A site that mixes charged, small polar and nonpolar side chains poses a chemical problem: a binder has to cover the nonpolar surface without stripping water from polar groups that it cannot then satisfy. The target here, a STAS domain-containing protein from Micrococcales, presents such a site on its helices and adjoining loops, and its partner is a helical minibinder of 63 residues. Every structure and effect described is a computational prediction, not a measurement.

Target sequence: MTAHDDGQPAPDGTTAHEVGTDRSNGIGAVSLLTSEVRLRLILSGEVESSLRKELTEAIDDAESTGLPVDVDTRSVTFMDSSVIALLARLAYRRPEQRLRFIDPPDLVRFLLGVTQLGAVVDVLDHDPGFPESSTAYGRPSGL

Starting binder sequence: MPERSKAEIVDEAVDILLEAKDAIYEFISEHPGGEEGEKLKIRIKYLFLIILILALRAVQRRQ

The predicted pose of the binder on its target:
């Protein structure tokens, strides 16, 4: 018996089962993983203006903790100016706890270069792992 | 009186950029709207990316 059959679970960063009007085959998502010691902001697909509210909320939630933030863009295929602007704002707000971009794809590396955000963030060539022995996502394997 | 940090400058610039983008997209959605409006949004999208790139590079060059 389901008492909440009136809706599907909230989107978690993949194509939601909510049929949107997104027709470009571009499907984007924003997720925020939390732990006692750090956060991980996960972006995937085509991250455009339609995800601006979700991204803003995730950033605000992350900043309210004061904890370090890693940015996982490994599955990003596109970013528009709104998304880049919000990430830039976040990057400049934390000079003492620089964002760490987890092995970003060539597109994101290019954008970090042309915007010179590379000067205010760290770019990692590997996933350093996400804390917790029973993490939901982002747990490194092969250590 | 106090000098503004790079973070404060970026914060304001991002607000201005996003507000301008929203206002222009809202106008285009009604004038001309439709297919012509969507084509214009695509062109404006690239313009805002260029503006953002130039603004962020300018911030990095400041002392």
């Amino acid at each position: 018996m389901t008492a909440h059959d009136d809706g599907q679970p909230a989107p978690d960063g993949t194509t939601a089962h909510e049929v949107g009007t997104d027709r470009s085959n571009g499907i984007g998502a924003v997720s925020l993983l939390t732990s006692e010691v750090r956060l991980r902001l996960i972006l995937s697909g085509e991250v455009e203006s339609s995800l601006r509210k979700e991204l803003t909320e995730a950033i605000d939630d992350a900043e309210s903790t004061g904890l370090p933030v890693d940015v996982d863009t490994r599955s990003v295929t596109f970013m528009d100016s709104s998304v880049i602007a919000l990430l830039a704002r976040l990057a400049y707000r934390r000079p003492e706890q620089r964002l760490r971009f987890i092995d970003p794809p060539d597109l994101v590396r290019f954008l970090l270069g042309v915007t010179q955000l590379g000067a205010v963030v760290d770019v990692l060539d590997h996933d350093p792992g996400f804390p917790e022995s029973s993490t939901a996502y982002g747990r490194p394997s092969g250590l | 009186m106090p000098e503004r940090s790079k973070a404060e400058i970026v914060d304001e610039a991002v607000d201005i950029l996003l507000e301008a983008k929203d206002a222009i997209y809202e106008f285009i959605s009604e004038h001309p709207g439709g297919e012509e409006g969507e084509k214009l949004k695509i062109r404006i999208k690239y313009l805002f990316l260029i503006i953002l790139i130039l603004a962020l590079r300018a911030v990095q060059r400041r002392q």

In the starting model, helix 1 of the binder sets acidic residues against target R52, R89 and R93, while helix 2 lays nonpolar side chains over target I84, A85, A88, V114 and T115. Each mutant is compared with the parent sequence, meaning the best design so far, and all swaps are in the binder.

## Mutant 1: K21Y

Following K21Y, the complex is predicted to be about equally stable. On binder helix 1, K21 forms a salt bridge with target D80 and hydrogen bonds to target S81 and S82, whereas tyrosine only grazes this region. The lysine's bonds may do little more than repay the cost of displacing water. The parent sequence keeps K21.

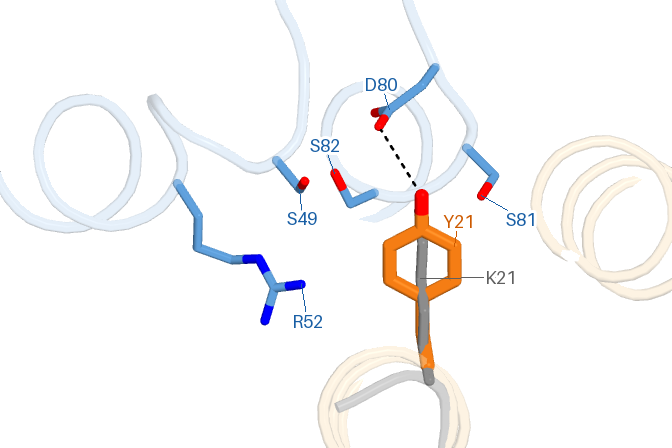
K21Y near target D80, S81 and S82, with the old side chain in gray, the new one in orange and target residues in blue. In every panel, a dashed line is a polar contact in that particular model; the text follows the consensus of the predictions, so the two can differ.

## Mutant 2: L52E

Bearing the L52E swap, the binder is expected to bind far less strongly. L52, on helix 2, rests against target S81, I84 and A85; with glutamate, the binder cannot be placed reliably. A likely cause is the burial of a carboxylate on a patch with no positive charge to offset it.

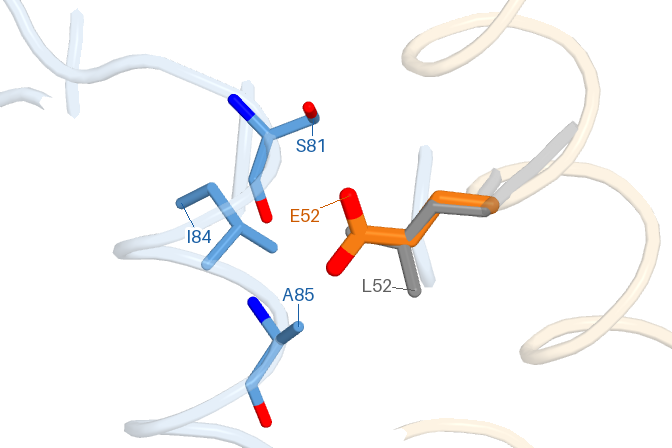
L52E beside target S81, I84 and A85.

## Mutant 3: L52Y

With the parent sequence as the baseline, L52Y sharply lowers predicted affinity. Leucine's fit against target S81, I84 and A85 gives way to an uncertain binding mode. Tyrosine is uncharged, so the position seems sensitive to size, shape or polarity as well as to charge.

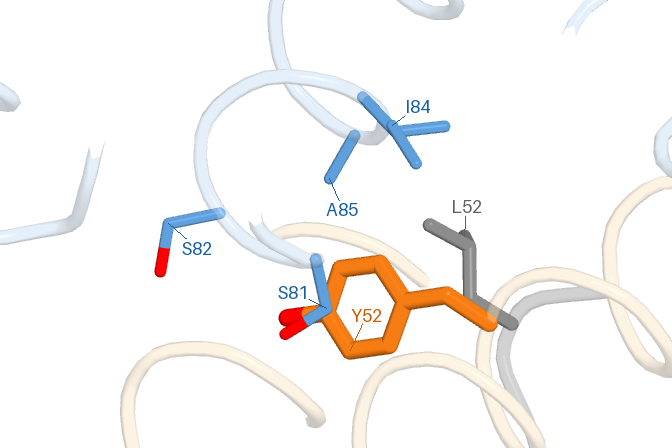
L52Y with target S81, S82, I84 and A85.

## Mutant 4: L56E

After L56E, the modelled complex is far less stable. One turn beyond binder L52, L56 covers target A88 and T115, whose methyl groups suit a hydrocarbon partner. The mutant yields no trustworthy arrangement, plausibly because glutamate would shed water here without gaining a countercharge.

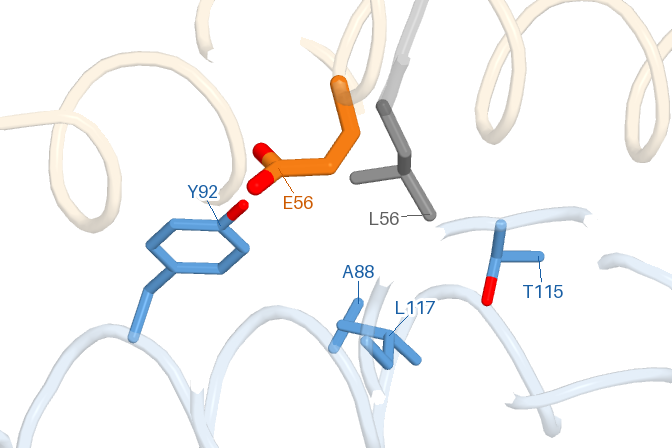
L56E overlaid on the parent pose, near target A88, Y92, T115 and L117.

## Mutant 5: D11Q

Carrying D11Q, the binder is predicted to hold the target much more weakly. D11, on helix 1, lies against target R89 and forms salt bridges with it and with target R93. Glutamine can still hydrogen bond, but it is longer and neutral, and the docking becomes doubtful. These arginines appear to need a negative partner.

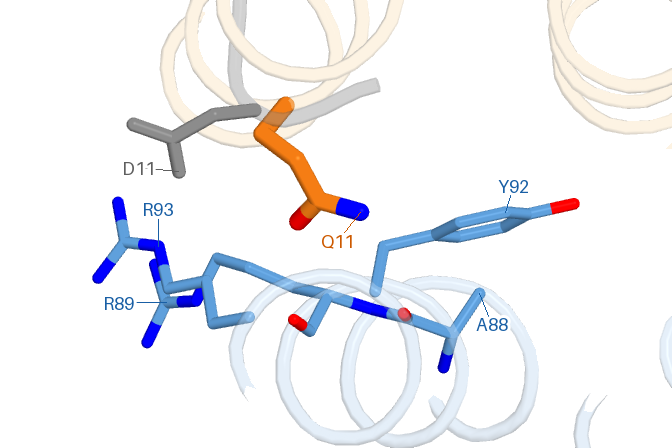
D11Q among target A88, R89, Y92 and R93.

## Mutant 6: L18W

Relative to the parent sequence, L18W lowers computed affinity. L18, on helix 1, meets target R52, S82 and L86. Tryptophan still reaches target R52 and L86 but exchanges S82 for A85. The broad, rigid indole finds room, yet presumably matches the surface less well than leucine, which stays.

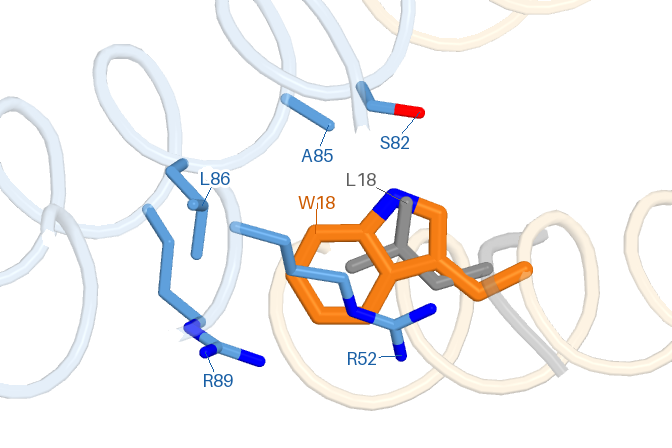
L18W with target R52, S82, A85 and L86.

## Mutant 7: D22E

Following D22E, the predicted stability of the complex is essentially unchanged. Aspartate and glutamate at this helix 1 position each form a salt bridge with target R52, whose flexible side chain can probably adjust to the extra methylene. The swap is not carried forward.

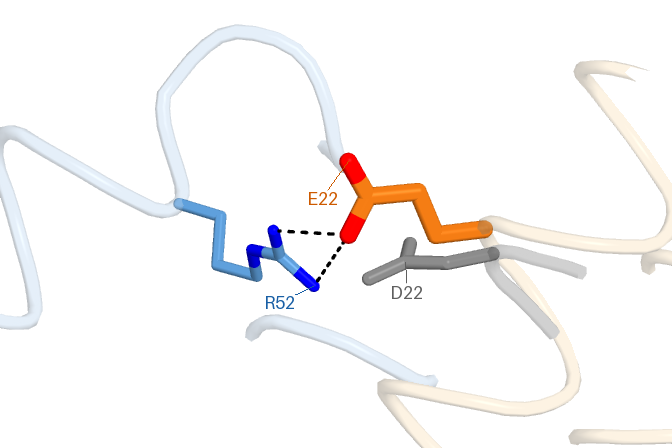
D22E beside target R52.

## Mutant 8: L18P

Bearing L18P, the binder is expected to bind far more weakly. Leucine lies against target R52, S82 and L86, but the proline mutant has no dependable placement. Proline offers less reach and lacks the backbone amide hydrogen that a helix uses, so it may both remove packing and distort helix 1.

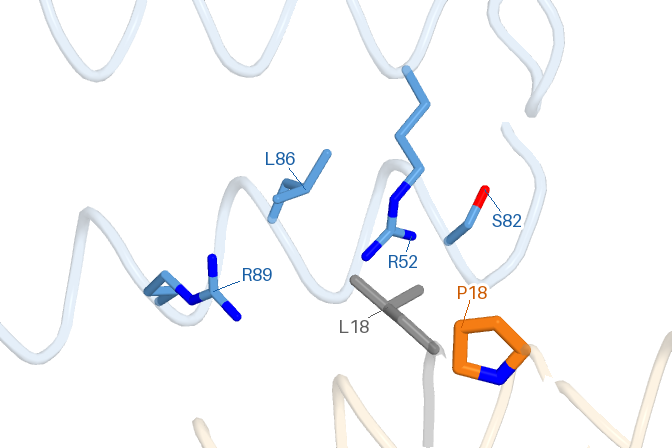
L18P near target R52, S82, L86 and R89.

## Mutant 9: D11L

Against the parent sequence, D11L greatly lowers predicted affinity. Leucine branches as aspartate does but cannot reproduce its salt bridges to target R89 and R93, and the geometry of the complex is left unresolved. A polar and a nonpolar replacement fare alike, which points to the lost charge as the common cause.

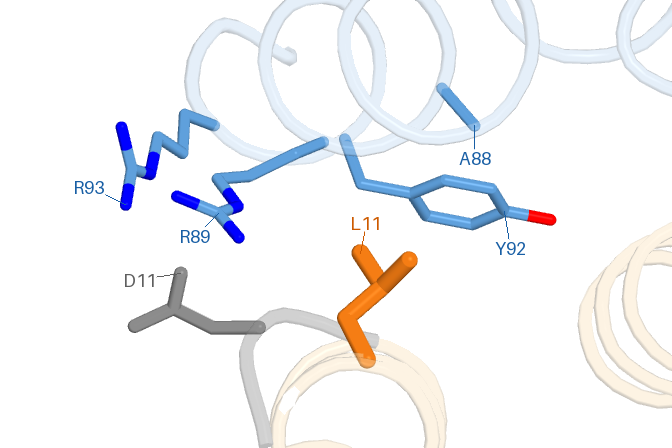
D11L overlaid on the parent pose, near target R89, Y92 and R93.

## Mutant 10: Q60A

After Q60A, the modelled complex is more stable. Near the end of helix 2, Q60 hydrogen bonds to target Y92 and leans on target Q116; alanine retains only the latter contact. The contacts do not explain the gain, although alanine's strong preference for helices could contribute. Q60A enters the parent sequence.

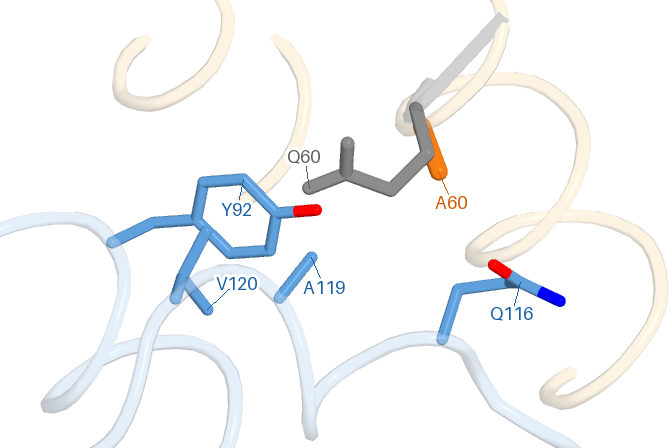
Q60A with target Y92, Q116, A119 and V120.

## Mutant 11: K21Y

With K21Y added to the A60 background, the binder is predicted to bind with about the same strength. Lysine here pairs with target D80 and hydrogen bonds to target S49, S81 and S82. Tyrosine again makes only glancing contact, while binder L49 gains packing against target S81. K21 is retained, though its polar network again seems dispensable.

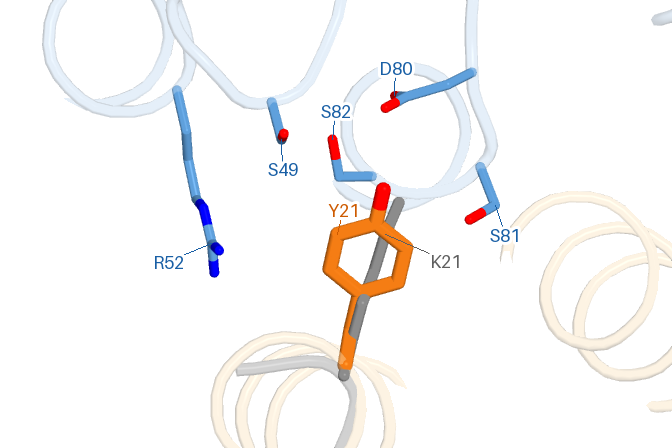
K21Y near target S49, R52, D80, S81 and S82.

## Mutant 12: L52K

With the parent sequence as the baseline, L52K lowers computed affinity steeply. No credible binding mode replaces leucine's packing against target S81, I84 and A85. An acid, a base and a polar aromatic are all costly here, suggesting that the patch needs a compact nonpolar side chain.

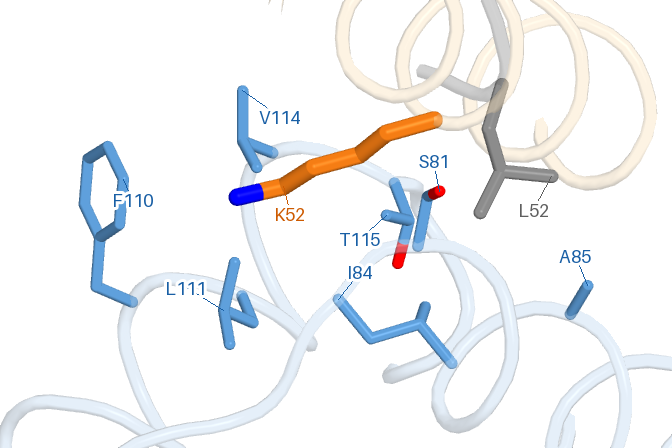
L52K overlaid on the parent pose, with target residues including S81, I84, A85 and L111.

## Mutant 13: K21R and L56F

Following K21R and L56F together, the complex is predicted to be far less stable. Arginine preserves the salt bridge to target D80 and the hydrogen bond to S81, but loses those to target S49 and S82. Phenylalanine keeps leucine's contacts with target A88 and T115 and adds A85, so touching more residues need not mean a better fit. The tolerance of position 21 for tyrosine casts suspicion on the bulk of F56, but neither swap is tested alone, and neither is kept.

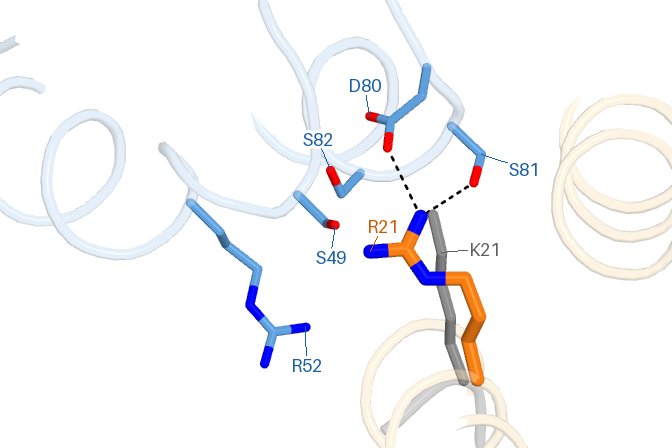
K21R near target S49, D80, S81 and S82.

## Mutant 14: L18A

Carrying L18A, the binder is expected to bind much less strongly. In the current parent sequence, L18 lies against target R52 and S82, whereas alanine scarcely reaches R52. New packing of binder V10 on target A88 and binder L49 on target S81 does not compensate. Since alanine favors helices, missing side-chain volume is the likelier cause.

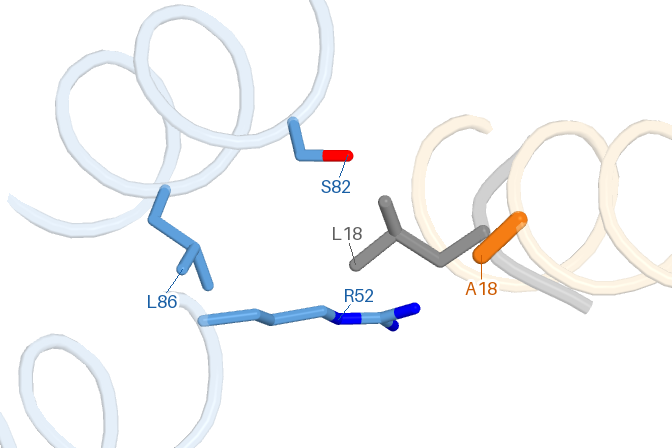
L18A beside target R52, S82 and L86.

## Mutant 15: L18P

Relative to the parent sequence containing A60, L18P again cuts predicted affinity severely. Leucine's contacts with target R52 and S82 give way to a poorly defined complex. The alanine result suggests that lost packing could suffice, with any helix distortion adding to the cost.

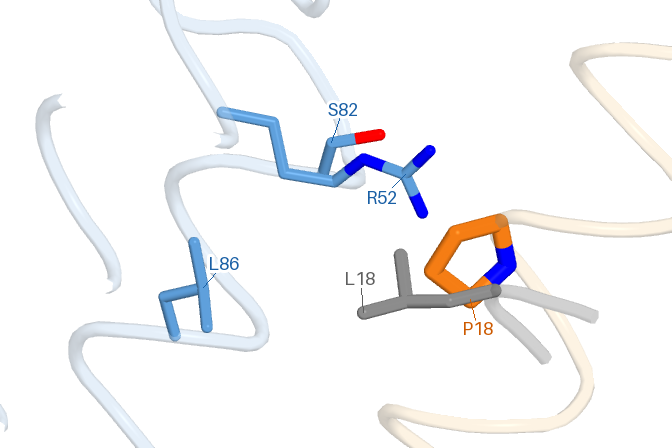
L18P beside target R52, S82 and L86.

## Mutant 16: D22E

After D22E in the A60 background, the modelled complex is about as stable as before. The salt bridge to target R52 persists, and binder L18 gains a backbone hydrogen bond with the same arginine, to no evident benefit. Either acid seems to serve, and D22 remains.

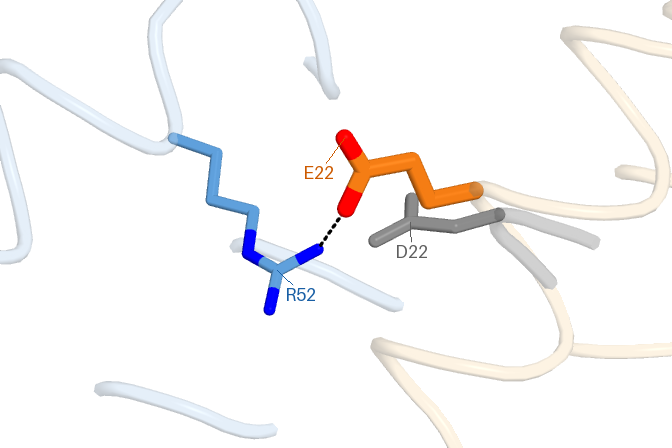
D22E with target R52.

## Mutant 17: L17H

Bearing L17H, the binder is predicted to bind more strongly. L17, on helix 1, only brushes target A85, whereas histidine rests against target S81 and hydrogen bonds to it. Binder R57 also gains contact with target T115. The imidazole probably helps by giving the serine a polar partner from a previously underused position. L17H joins Q60A in the parent sequence.

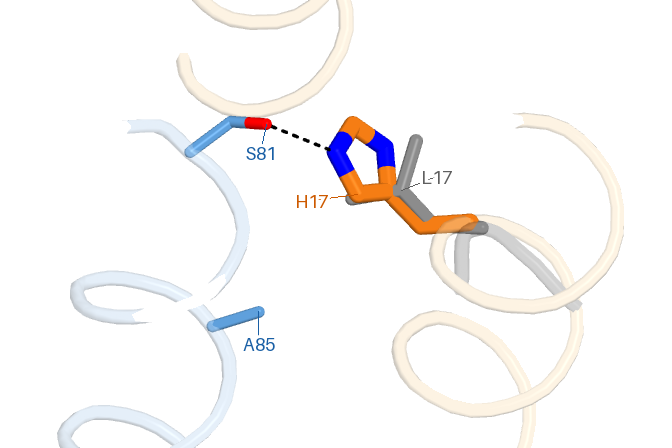
L17H near target S81 and A85.

## Mutant 18: H31N and K45N

Against the updated parent sequence, H31N and K45N together raise computed affinity. Binder position 31, in a loop, makes no lasting target contact with either side chain. On helix 2, K45 merely skims target F78, while N45 sits against target D80 and hydrogen bonds to the backbone of target S81. Binder H17 and L52 lose their packing on that serine, as does binder R57 on target T115. The new contacts make N45 the more plausible contributor, but an effect of N31 on the loop cannot be excluded. Both swaps are carried forward.

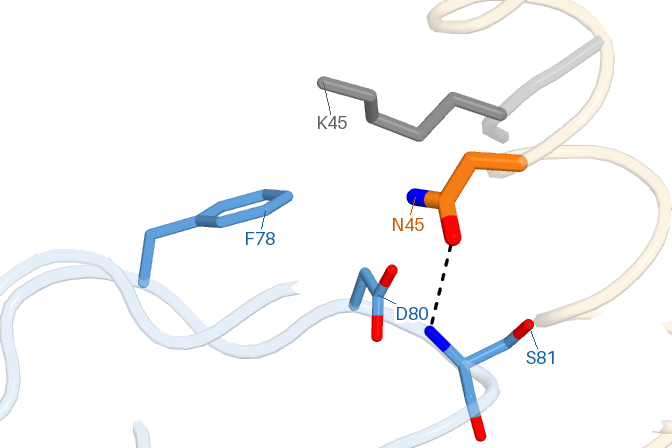
K45N with target F78, D80 and S81.

## Mutant 19: E26R

Following E26R, the complex is predicted to be about equally stable. Neither glutamate nor arginine at this helix 1 position engages the target consistently, which probably explains why reversing the charge matters so little. The parent sequence keeps E26.

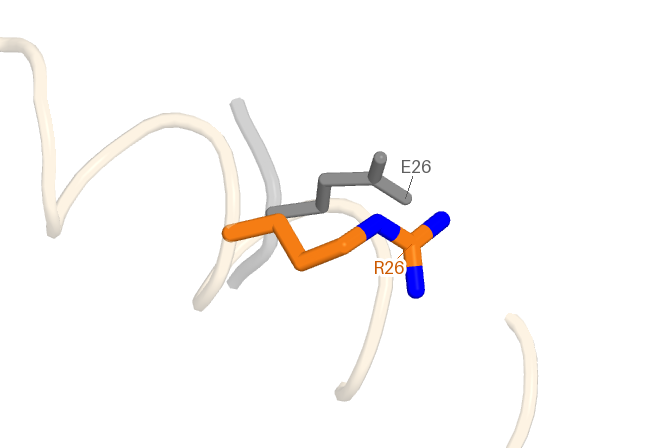
E26R, with no target residue close enough to be drawn.

## The final design

The best design overall carries L17H, H31N, K45N and Q60A. Its interface is modelled with confidence, and its predicted binding is far better than that of the starting design.

Final binder sequence: MPERSKAEIVDEAVDIHLEAKDAIYEFISENPGGEEGEKLKIRINYLFLIILILALRAVARRQ

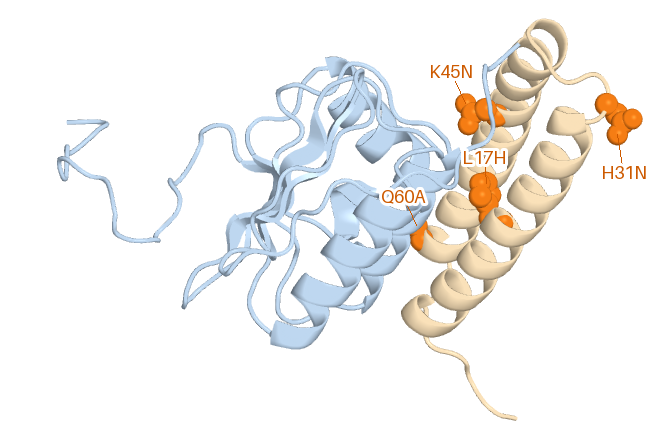
The whole final complex, with the target in pale blue, the binder in pale orange and the side chains that differ from the start as orange spheres.

The predictions favor a binder with medium-sized aliphatic side chains at the center of the interface: L18 against target R52, S82 and L86, L52 against target I84 and A85, and L56 against target A88 and T115. They also favor a negative charge at binder position 11, facing target R89 and R93. Binder V10, V14, D15, I53 and R57, among others, extend the modelled interface, but their importance is untested.

Around target D80 and S81, the predictions favor side chains that can hydrogen bond, namely binder H17 and probably N45, which is tested only alongside N31. At binder position 60, a small alanine is preferred to glutamine. There is latitude elsewhere in the binder, since position 21 accepts tyrosine, position 22 either acid, and position 26 either charge.

The swaps to avoid, on these predictions, are those that neutralize binder D11, put a charge at position 52 or 56, or shorten L18 to alanine or proline. Aromatic enlargement of the central leucines is also disfavored, at positions 18 and 52 and possibly at 56.